A minibinder against a cupin protein from Streptomyces chartreusis

Let's begin with the surface the binder covers. It belongs to a cupin domain-containing protein from Streptomyces chartreusis, and it is built mostly of beta strands. One strand offers its backbone for pairing, and on either side lie aromatic and aliphatic side chains mixed with glutamates.

Here is the target, which may be one domain of the full protein: MCQTVFQPGTGLPLHSHNVEESVLILEGEATAEIAGEFFDLETGQATWVPAGVPHRLFNRGQGVMRIHWVYGGRDVTRTITATGETFEHLSTHDRGGAPTT

And here is the starting binder, 81 residues long: MELIEETEYARFRFFRLKSGSLVVIIRLLTTDEEAILKAFDRAAIKFGASDEDEERFERFLEIIVRAYEEYLEEEEEEDDQ

The predicted pose of the binder on its target:
């Protein structure tokens, strides 16, 4: 199950992936930043962003934010926009090669 | 540019980045996958999305709608307390 829970006031830093991504808000309220634009999102809304586009979601609500995420491919990376550092993200198909923190 | 297309099944917000890439933000108003996909097809035509972009997003849309439906069903099954 591709779900993540964020506590109020938390989220990942601005980042991009080597593949396209969709994120569905299952519970709570989010602020999405996509390519420098800001969007207020809530339960039942989803985003679709292309590969290489800087984005983030953060929980602007007072309860948890639960999301379902979908990548458009395997061997997903995450590049932190502020530093340019790139990390491997967990593969959905190969647990033997799971990345370390 | 940006297009907002509101239907009874979903609300679509399309916009194109300076690079030419498409971004879509959607609000699901139903879990009727077929109706949502038909509404998306019409909205994508109005926006002028390429056939390639439309096909890519439709795959994600199917997954997203099913995930939402499954979550709502799971929430109902856990409502025994």
């Amino acid at each position: 199950m591709c779900q993540t829970v964020f506590q109020p006031g938390t989220g990942l830093p601005l980042h991009s992936h080597n593949v396209e991504e969709s994120v569905l808000i299952l519970e709570g309220e989010a602020t999405a930043e996509i390519a420098g634009e800001f969007f207020d999102l809530e339960t039942g809304q989803a985003t679709w962003v292309p590969a290489g586009v800087p984005h983030r979601l953060f929980n602007r609500g007072q309860g948890v934010m639960r999301i379902h995420w979908v990548y458009g491919g395997r061997d997903v990376t995450r590049t932190i926009t502020a530093t340019g550092e790139t990390f491997e993200h967990l593969s959905t198909h190969d647990r033997g090669g799971a990345p370390t923190t | 540019m940006e297009l907002i297309e509101e239907t009874e099944y979903a609300r679509f917000r399309f916009f194109r980045l300076k690079s030419g890439s498409l971004v879509v933000i959607i609000r699901l108003l139903t879990t009727d996958e077929e109706a949502i996909l038909k509404a998306f097809d019409r909205a994508a035509i109005k926006f002028g999305a390429s056939d390639e972009d439309e096909e890519r997003f439709e795959r994600f849309l199917e997954i997203i709608v099913r995930a939402y439906e499954e979550y709502l069903e799971e929430e109902e099954e856990e409502d025994d307390q």

Every structure and outcome here is a computer prediction, and none is a laboratory measurement.

The binder's third strand runs along the target, making backbone hydrogen bonds to Gly44, Ala46 and Trp48. On one side, its second strand reaches toward the target's Phe39. On the other, its second helix lies across a stretch from the target's Glu20 to Glu27. Each variant is made from the running best and compared with it.

We start with F40L, in the binder's first helix, and predicted affinity rises. Neither the phenylalanine nor the leucine keeps a lasting contact with the target, so the interface offers no direct explanation. Perhaps the smaller, more flexible side chain fits better within the binder. This variant becomes the running best.

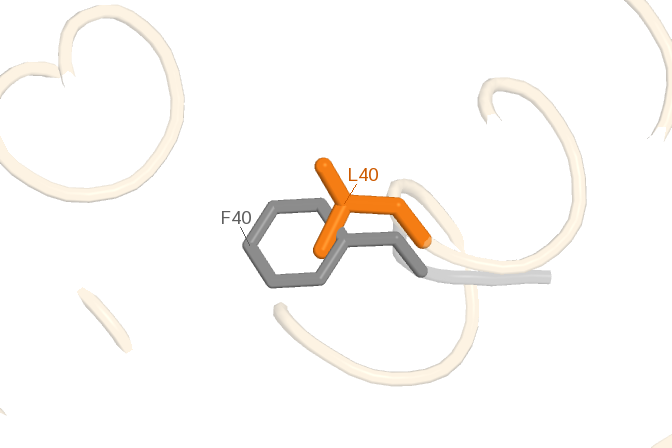
F40L has no target residue near enough to draw; in the close-ups, the old side chain is gray, the new one orange and any target residues blue. These views use one predicted model apiece and draw its polar contacts as dashes; the text goes by what most predictions agree on, which may be fewer bonds.

With A44M, one turn along the same helix, the ranking stays about level. Methionine is much longer than alanine, yet it too stays clear of the target. The position seems able to take the bulk without profiting from it, and we keep the alanine.

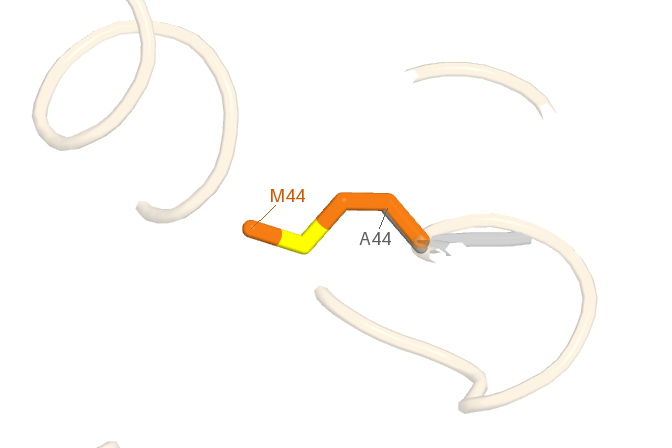
A44M is shown up close, with no target residue within drawing range.

Now take Y68L, in the second helix, which is predicted to bind far worse. The binder's tyrosine rests against the target's Leu24 and Gly44, whereas leucine only grazes Leu24 and Leu26. Farther back on the helix, the binder's Phe60 loses the target's Glu21, Val70 and Tyr71. A glycine leaves room for a broad ring to lie close to the backbone, and a short, branched side chain probably cannot fill that space. The tyrosine stays.

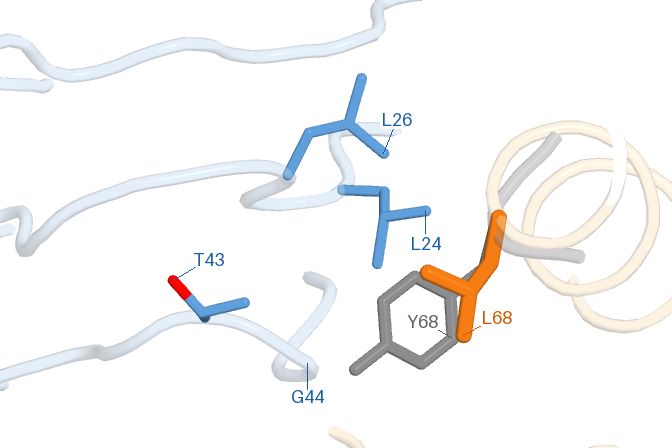
Y68L appears with the target's Leu24, Leu26, Thr43 and Gly44.

Next door, A67P ranks worse. Proline touches the target's His68 just as alanine does, but the binder's Phe60 moves off the target's Glu20, Glu21 and Val70 and onto Ala46 and Thr47. Proline cannot donate the backbone hydrogen bond a helix needs, so it likely distorts this one and changes how it sits. We set the substitution aside.

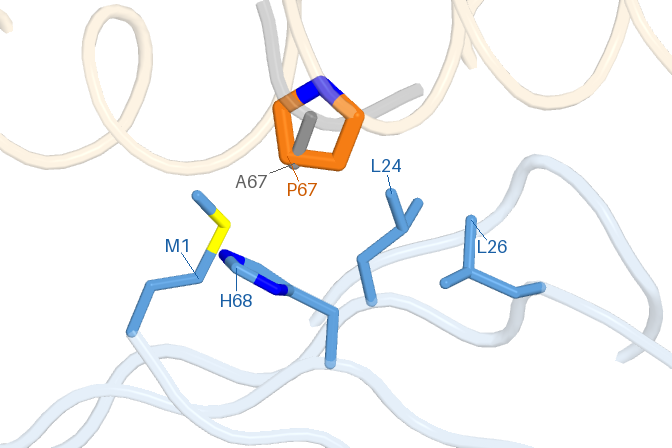
A67P is drawn among the target's Met1, Leu24, Leu26 and His68.

E70D, also in the second helix, leaves predicted affinity essentially unchanged. The glutamate just brushes the target's Met1, and aspartate, with the same charge and one carbon fewer, loses that touch. So faint a contact apparently counts for little, and the running best stands.

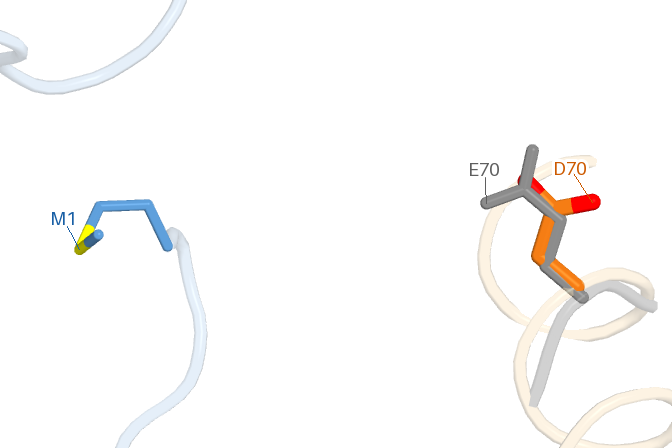
E70D is shown beside the target's Met1.

Over on the second strand, F15A makes predicted affinity fall sharply. The binder's phenylalanine lies against the target's Phe39, and alanine is too short to reach it. The neighbors rearrange as well: the binder's Leu17 trades the target's Val53 for Ile34 and Glu37, and its Ser21 leaves the target's Pro50. The aromatic pair seems both to bury nonpolar surface and to hold this side of the binder in place, so Phe15 remains.

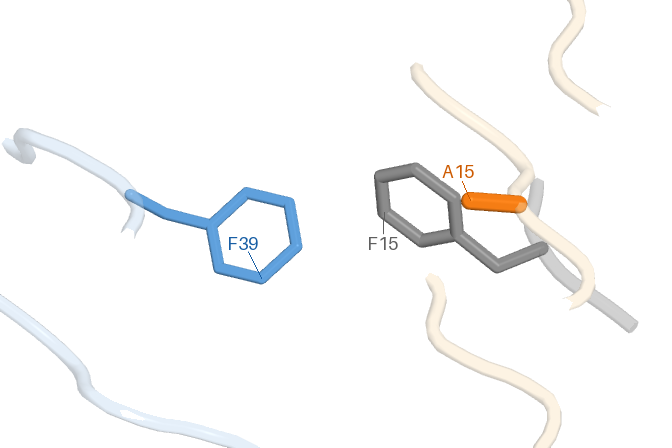
F15A is pictured with the target's Phe39.

L22K, on the third strand, also ranks far worse. Leucine sits against the target's Trp48, while lysine makes only glancing contact with Trp48 and Pro50. The binder's Arg56 loses the salt bridge it makes with the target's Glu20 in the running best, and its Phe60 again shifts toward the target's Ala46 and Thr47. A charge may be unwelcome in this nonpolar spot, unsettling the helix nearby. We keep the leucine.

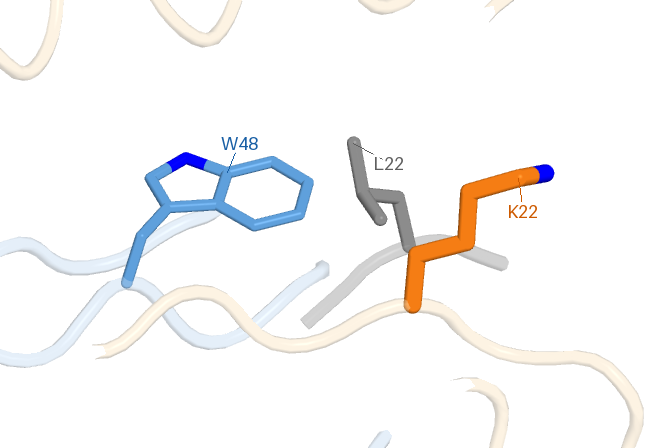
L22K is seen next to the target's Trp48.

Back on the second helix, F60Q is predicted to bind about as well as the running best. Phenylalanine sits among the target's Glu20, Glu21, Ser22, Trp48, Val70, Tyr71 and Gly72. Glutamine gives up Tyr71 and Gly72, but it hydrogen-bonds to Ser22 and Trp48 and to the backbone of Ser22 and Val70. This pocket is partly polar, and the new bonds plausibly make up for the missing ring. With nothing gained overall, Phe60 stays.

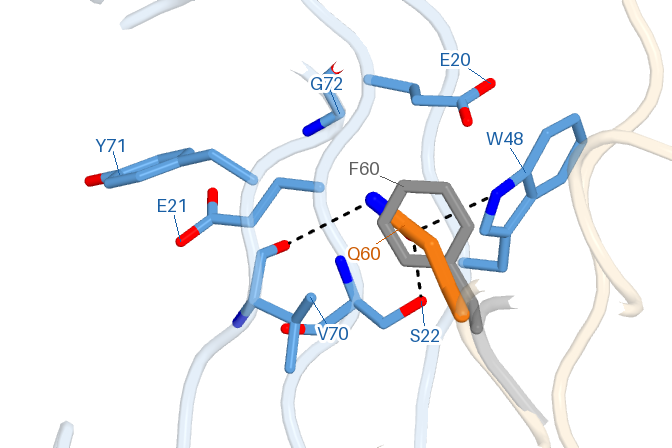
F60Q is surrounded by the target's Glu20, Glu21, Ser22, Trp48, Val70, Tyr71 and Gly72.

Returning to position 22, L22W makes no real difference to the ranking and is not adopted. Tryptophan only skims the target's Trp48 and Pro50, and the binder's Val24 loses its side-chain contact with Trp48. Notice that lysine made the same weak contacts and fared far worse. This suggests that being uncharged and largely nonpolar matters more here than a close fit to Trp48.

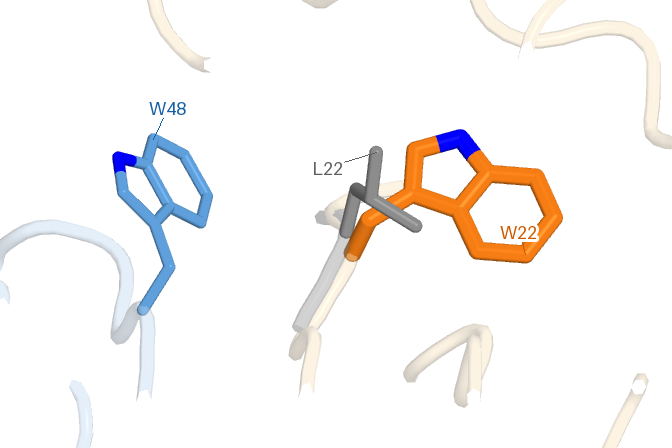
L22W is displayed with the target's Trp48.

F60Y adds just a hydroxyl, and predicted affinity falls. Tyrosine keeps most of phenylalanine's neighbors and hydrogen-bonds to the target's Glu20 and the backbone of Gly72. However, it loses Glu21, and the binder's Arg56 comes away from the target's Trp48. Glutamine cost Arg56 that same contact without harm, so that loss is an unlikely cause on its own. Perhaps the longer, rigid tyrosine fits awkwardly where flexible glutamine can adapt. We stay with phenylalanine.

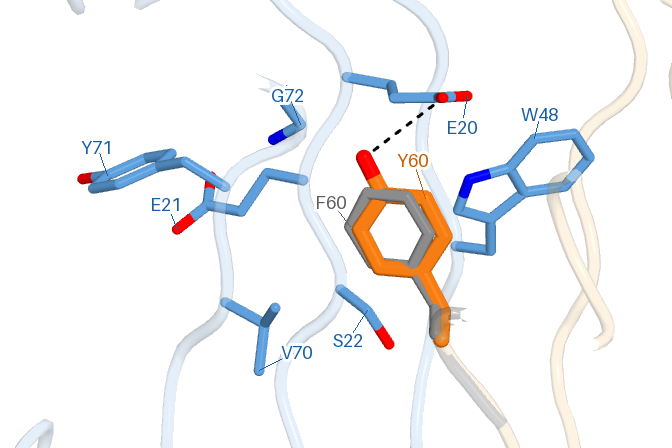
F60Y is shown amid the target's Glu20, Glu21, Ser22, Trp48, Val70, Tyr71 and Gly72.

Near the end of that helix, Y71M is predicted to bind worse. The binder's tyrosine touches the target's Leu26 and Arg66 and hydrogen-bonds to Glu27. Methionine holds on to Leu26 alone. A ring tipped with a hydroxyl seems well suited to this boundary between nonpolar and charged surface, and the tyrosine is retained.

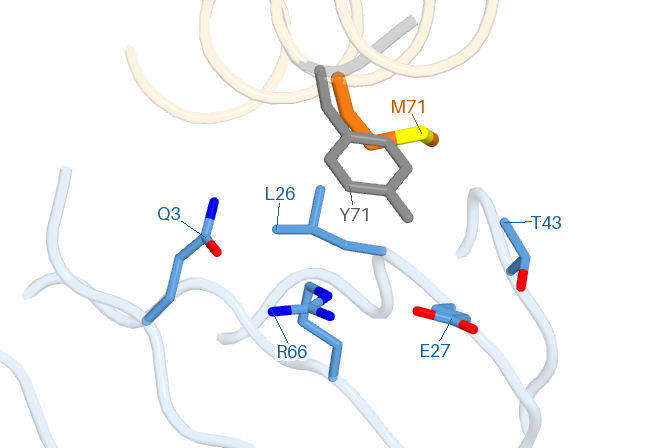
Y71M appears alongside the target's Gln3, Leu26, Glu27, Thr43 and Arg66.

For V23F, on the third strand, predicted affinity holds steady. Valine contacts the target's Ile34 and Pro50, and phenylalanine keeps Ile34 while exchanging Pro50 for Phe39. It looks like an even trade of one nonpolar contact for another, so the running best keeps its valine.

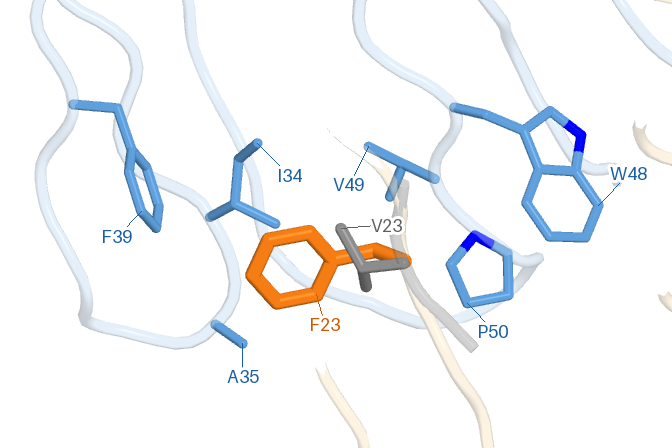
V23F is drawn with the target's Ile34, Ala35, Phe39, Trp48, Val49 and Pro50.

R56K, in the second helix, preserves the positive charge and ranks worse. Arginine both leans on the target's Trp48 and forms a salt bridge with Glu20. Lysine keeps the tryptophan contact and loses the bridge. Arginine's longer side chain and broad guanidinium group probably let it serve both partners at once, and it stays.

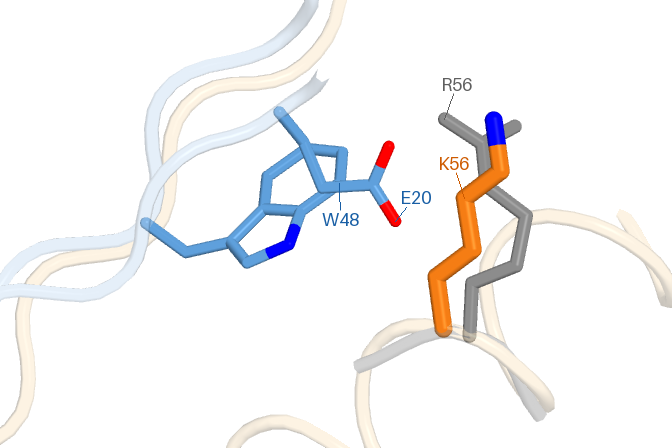
R56K is pictured with the target's Glu20 and Trp48.

Then comes F12A, on the second strand, with a steep fall in predicted affinity. Neither residue has a stable contact with the target. Yet the binder's Phe60 leaves the target's Glu20, Glu21 and Val70 for Ala46 and Thr47, the same displacement we saw with proline. One reading is that Phe12 supports the binder's own fold, and that removing its ring lets the helix slip. The substitution is dropped.

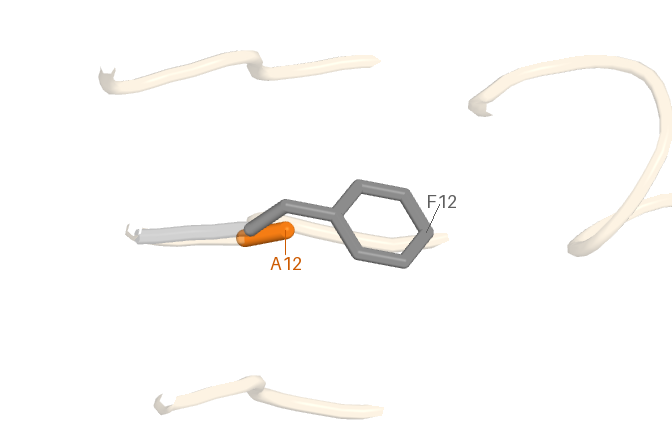
F12A is seen at close range, where no target residue is near enough to include.

On the same strand, F15K is predicted to bind worse, though the fall is smaller than with alanine. Lysine abandons the target's Phe39 and forms a salt bridge with Glu37. That charge pair may offer partial compensation, but both replacements at this position lose Phe39 and both lose ground. Phenylalanine keeps its place.

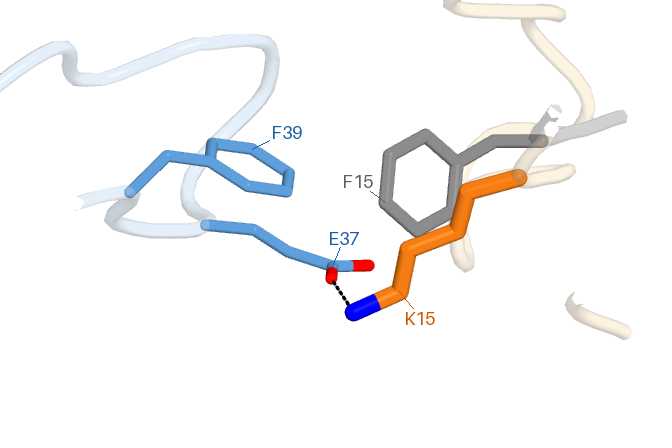
F15K is shown with the target's Glu37 and Phe39.

V24I, on the third strand, ranks better. Like valine, isoleucine pairs its backbone with the target's Trp48 and rests its side chain against that residue. Both are beta-branched and suit a strand, and the extra carbon may fill the space a little more snugly, though no new contact confirms this. Meanwhile the binder's Tyr71 lets go of the target's Arg66, so that contact seems dispensable. V24I joins F40L in the running best.

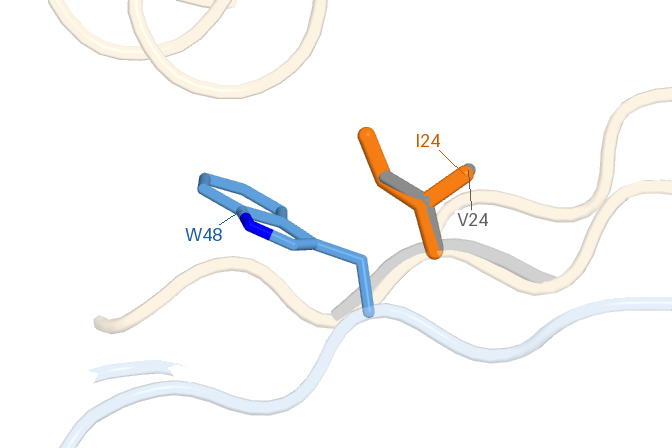
V24I is displayed beside the target's Trp48.

On this new background we revisit Y68L, and again it is predicted to bind far worse. Where tyrosine covers the target's Leu24 and Gly44, leucine hardly reaches Leu24. The disturbance spreads to the third strand, where the binder's Leu22, Val23 and Ile26 lose side-chain contact with the target's Trp48, Pro50 and Ala46, respectively. The repeat supports the idea that this ring steadies the wider interface, and Tyr68 remains.

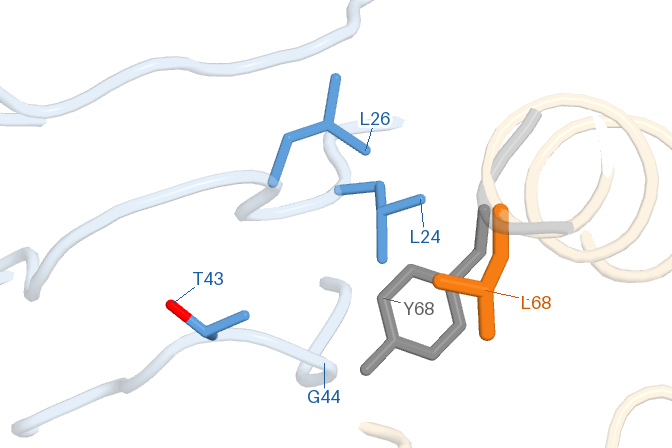
Y68L, on the updated binder, is drawn with the target's Leu24, Leu26, Thr43 and Gly44.

With L37V, in the first helix, the ranking hardly moves. Neither leucine nor valine engages the target consistently, and the binder seems to tolerate the smaller side chain. The running best is unchanged.

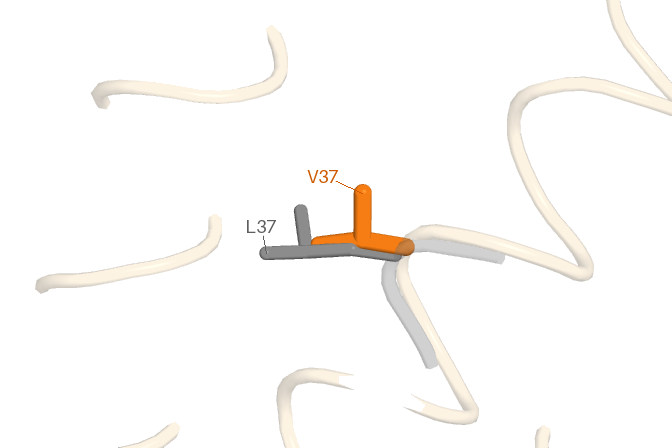
L37V is shown without target residues, as none lies close enough.

The best design overall therefore carries F40L and V24I. It ranks better than the start, and its interface is predicted with confidence.

Its sequence is: MELIEETEYARFRFFRLKSGSLVIIIRLLTTDEEAILKALDRAAIKFGASDEDEERFERFLEIIVRAYEEYLEEEEEEDDQ

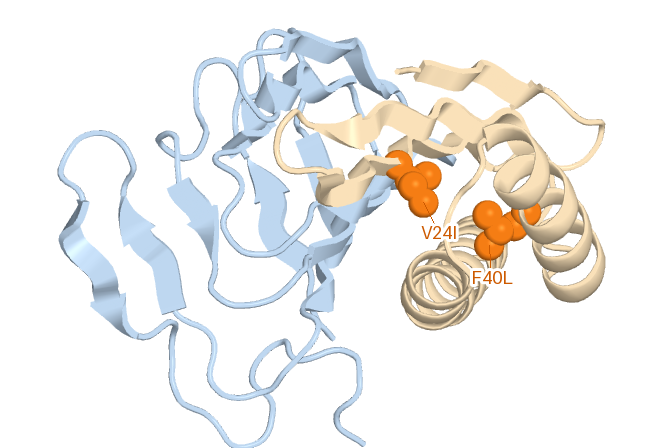
The whole final complex shows the target in pale blue, the binder in pale orange and the side chains changed by F40L and V24I as orange spheres.

So what does this target want? The predictions favor a binder strand paired with the backbone of the target's Gly44, Ala46 and Trp48, with nonpolar side chains at binder positions 22 to 24 and isoleucine preferred to valine at 24. They favor phenylalanine at binder position 15 against the target's Phe39. Along the helix, they favor arginine at 56 for the target's Glu20 and Trp48, phenylalanine or glutamine at 60 in the partly polar pocket, tyrosine at 68 over the target's Leu24 and Gly44, and tyrosine at 71 for its Leu26 and Glu27. Away from the interface, they prefer phenylalanine at 12 and leucine at 40.

The same predictions argue against lysine at binder positions 15, 22 and 56, tyrosine at 60 and proline at 67. Above all, they warn against trading the rings at 12, 15 and 68 for small aliphatic side chains, even where the ring has no steady hold on the target itself.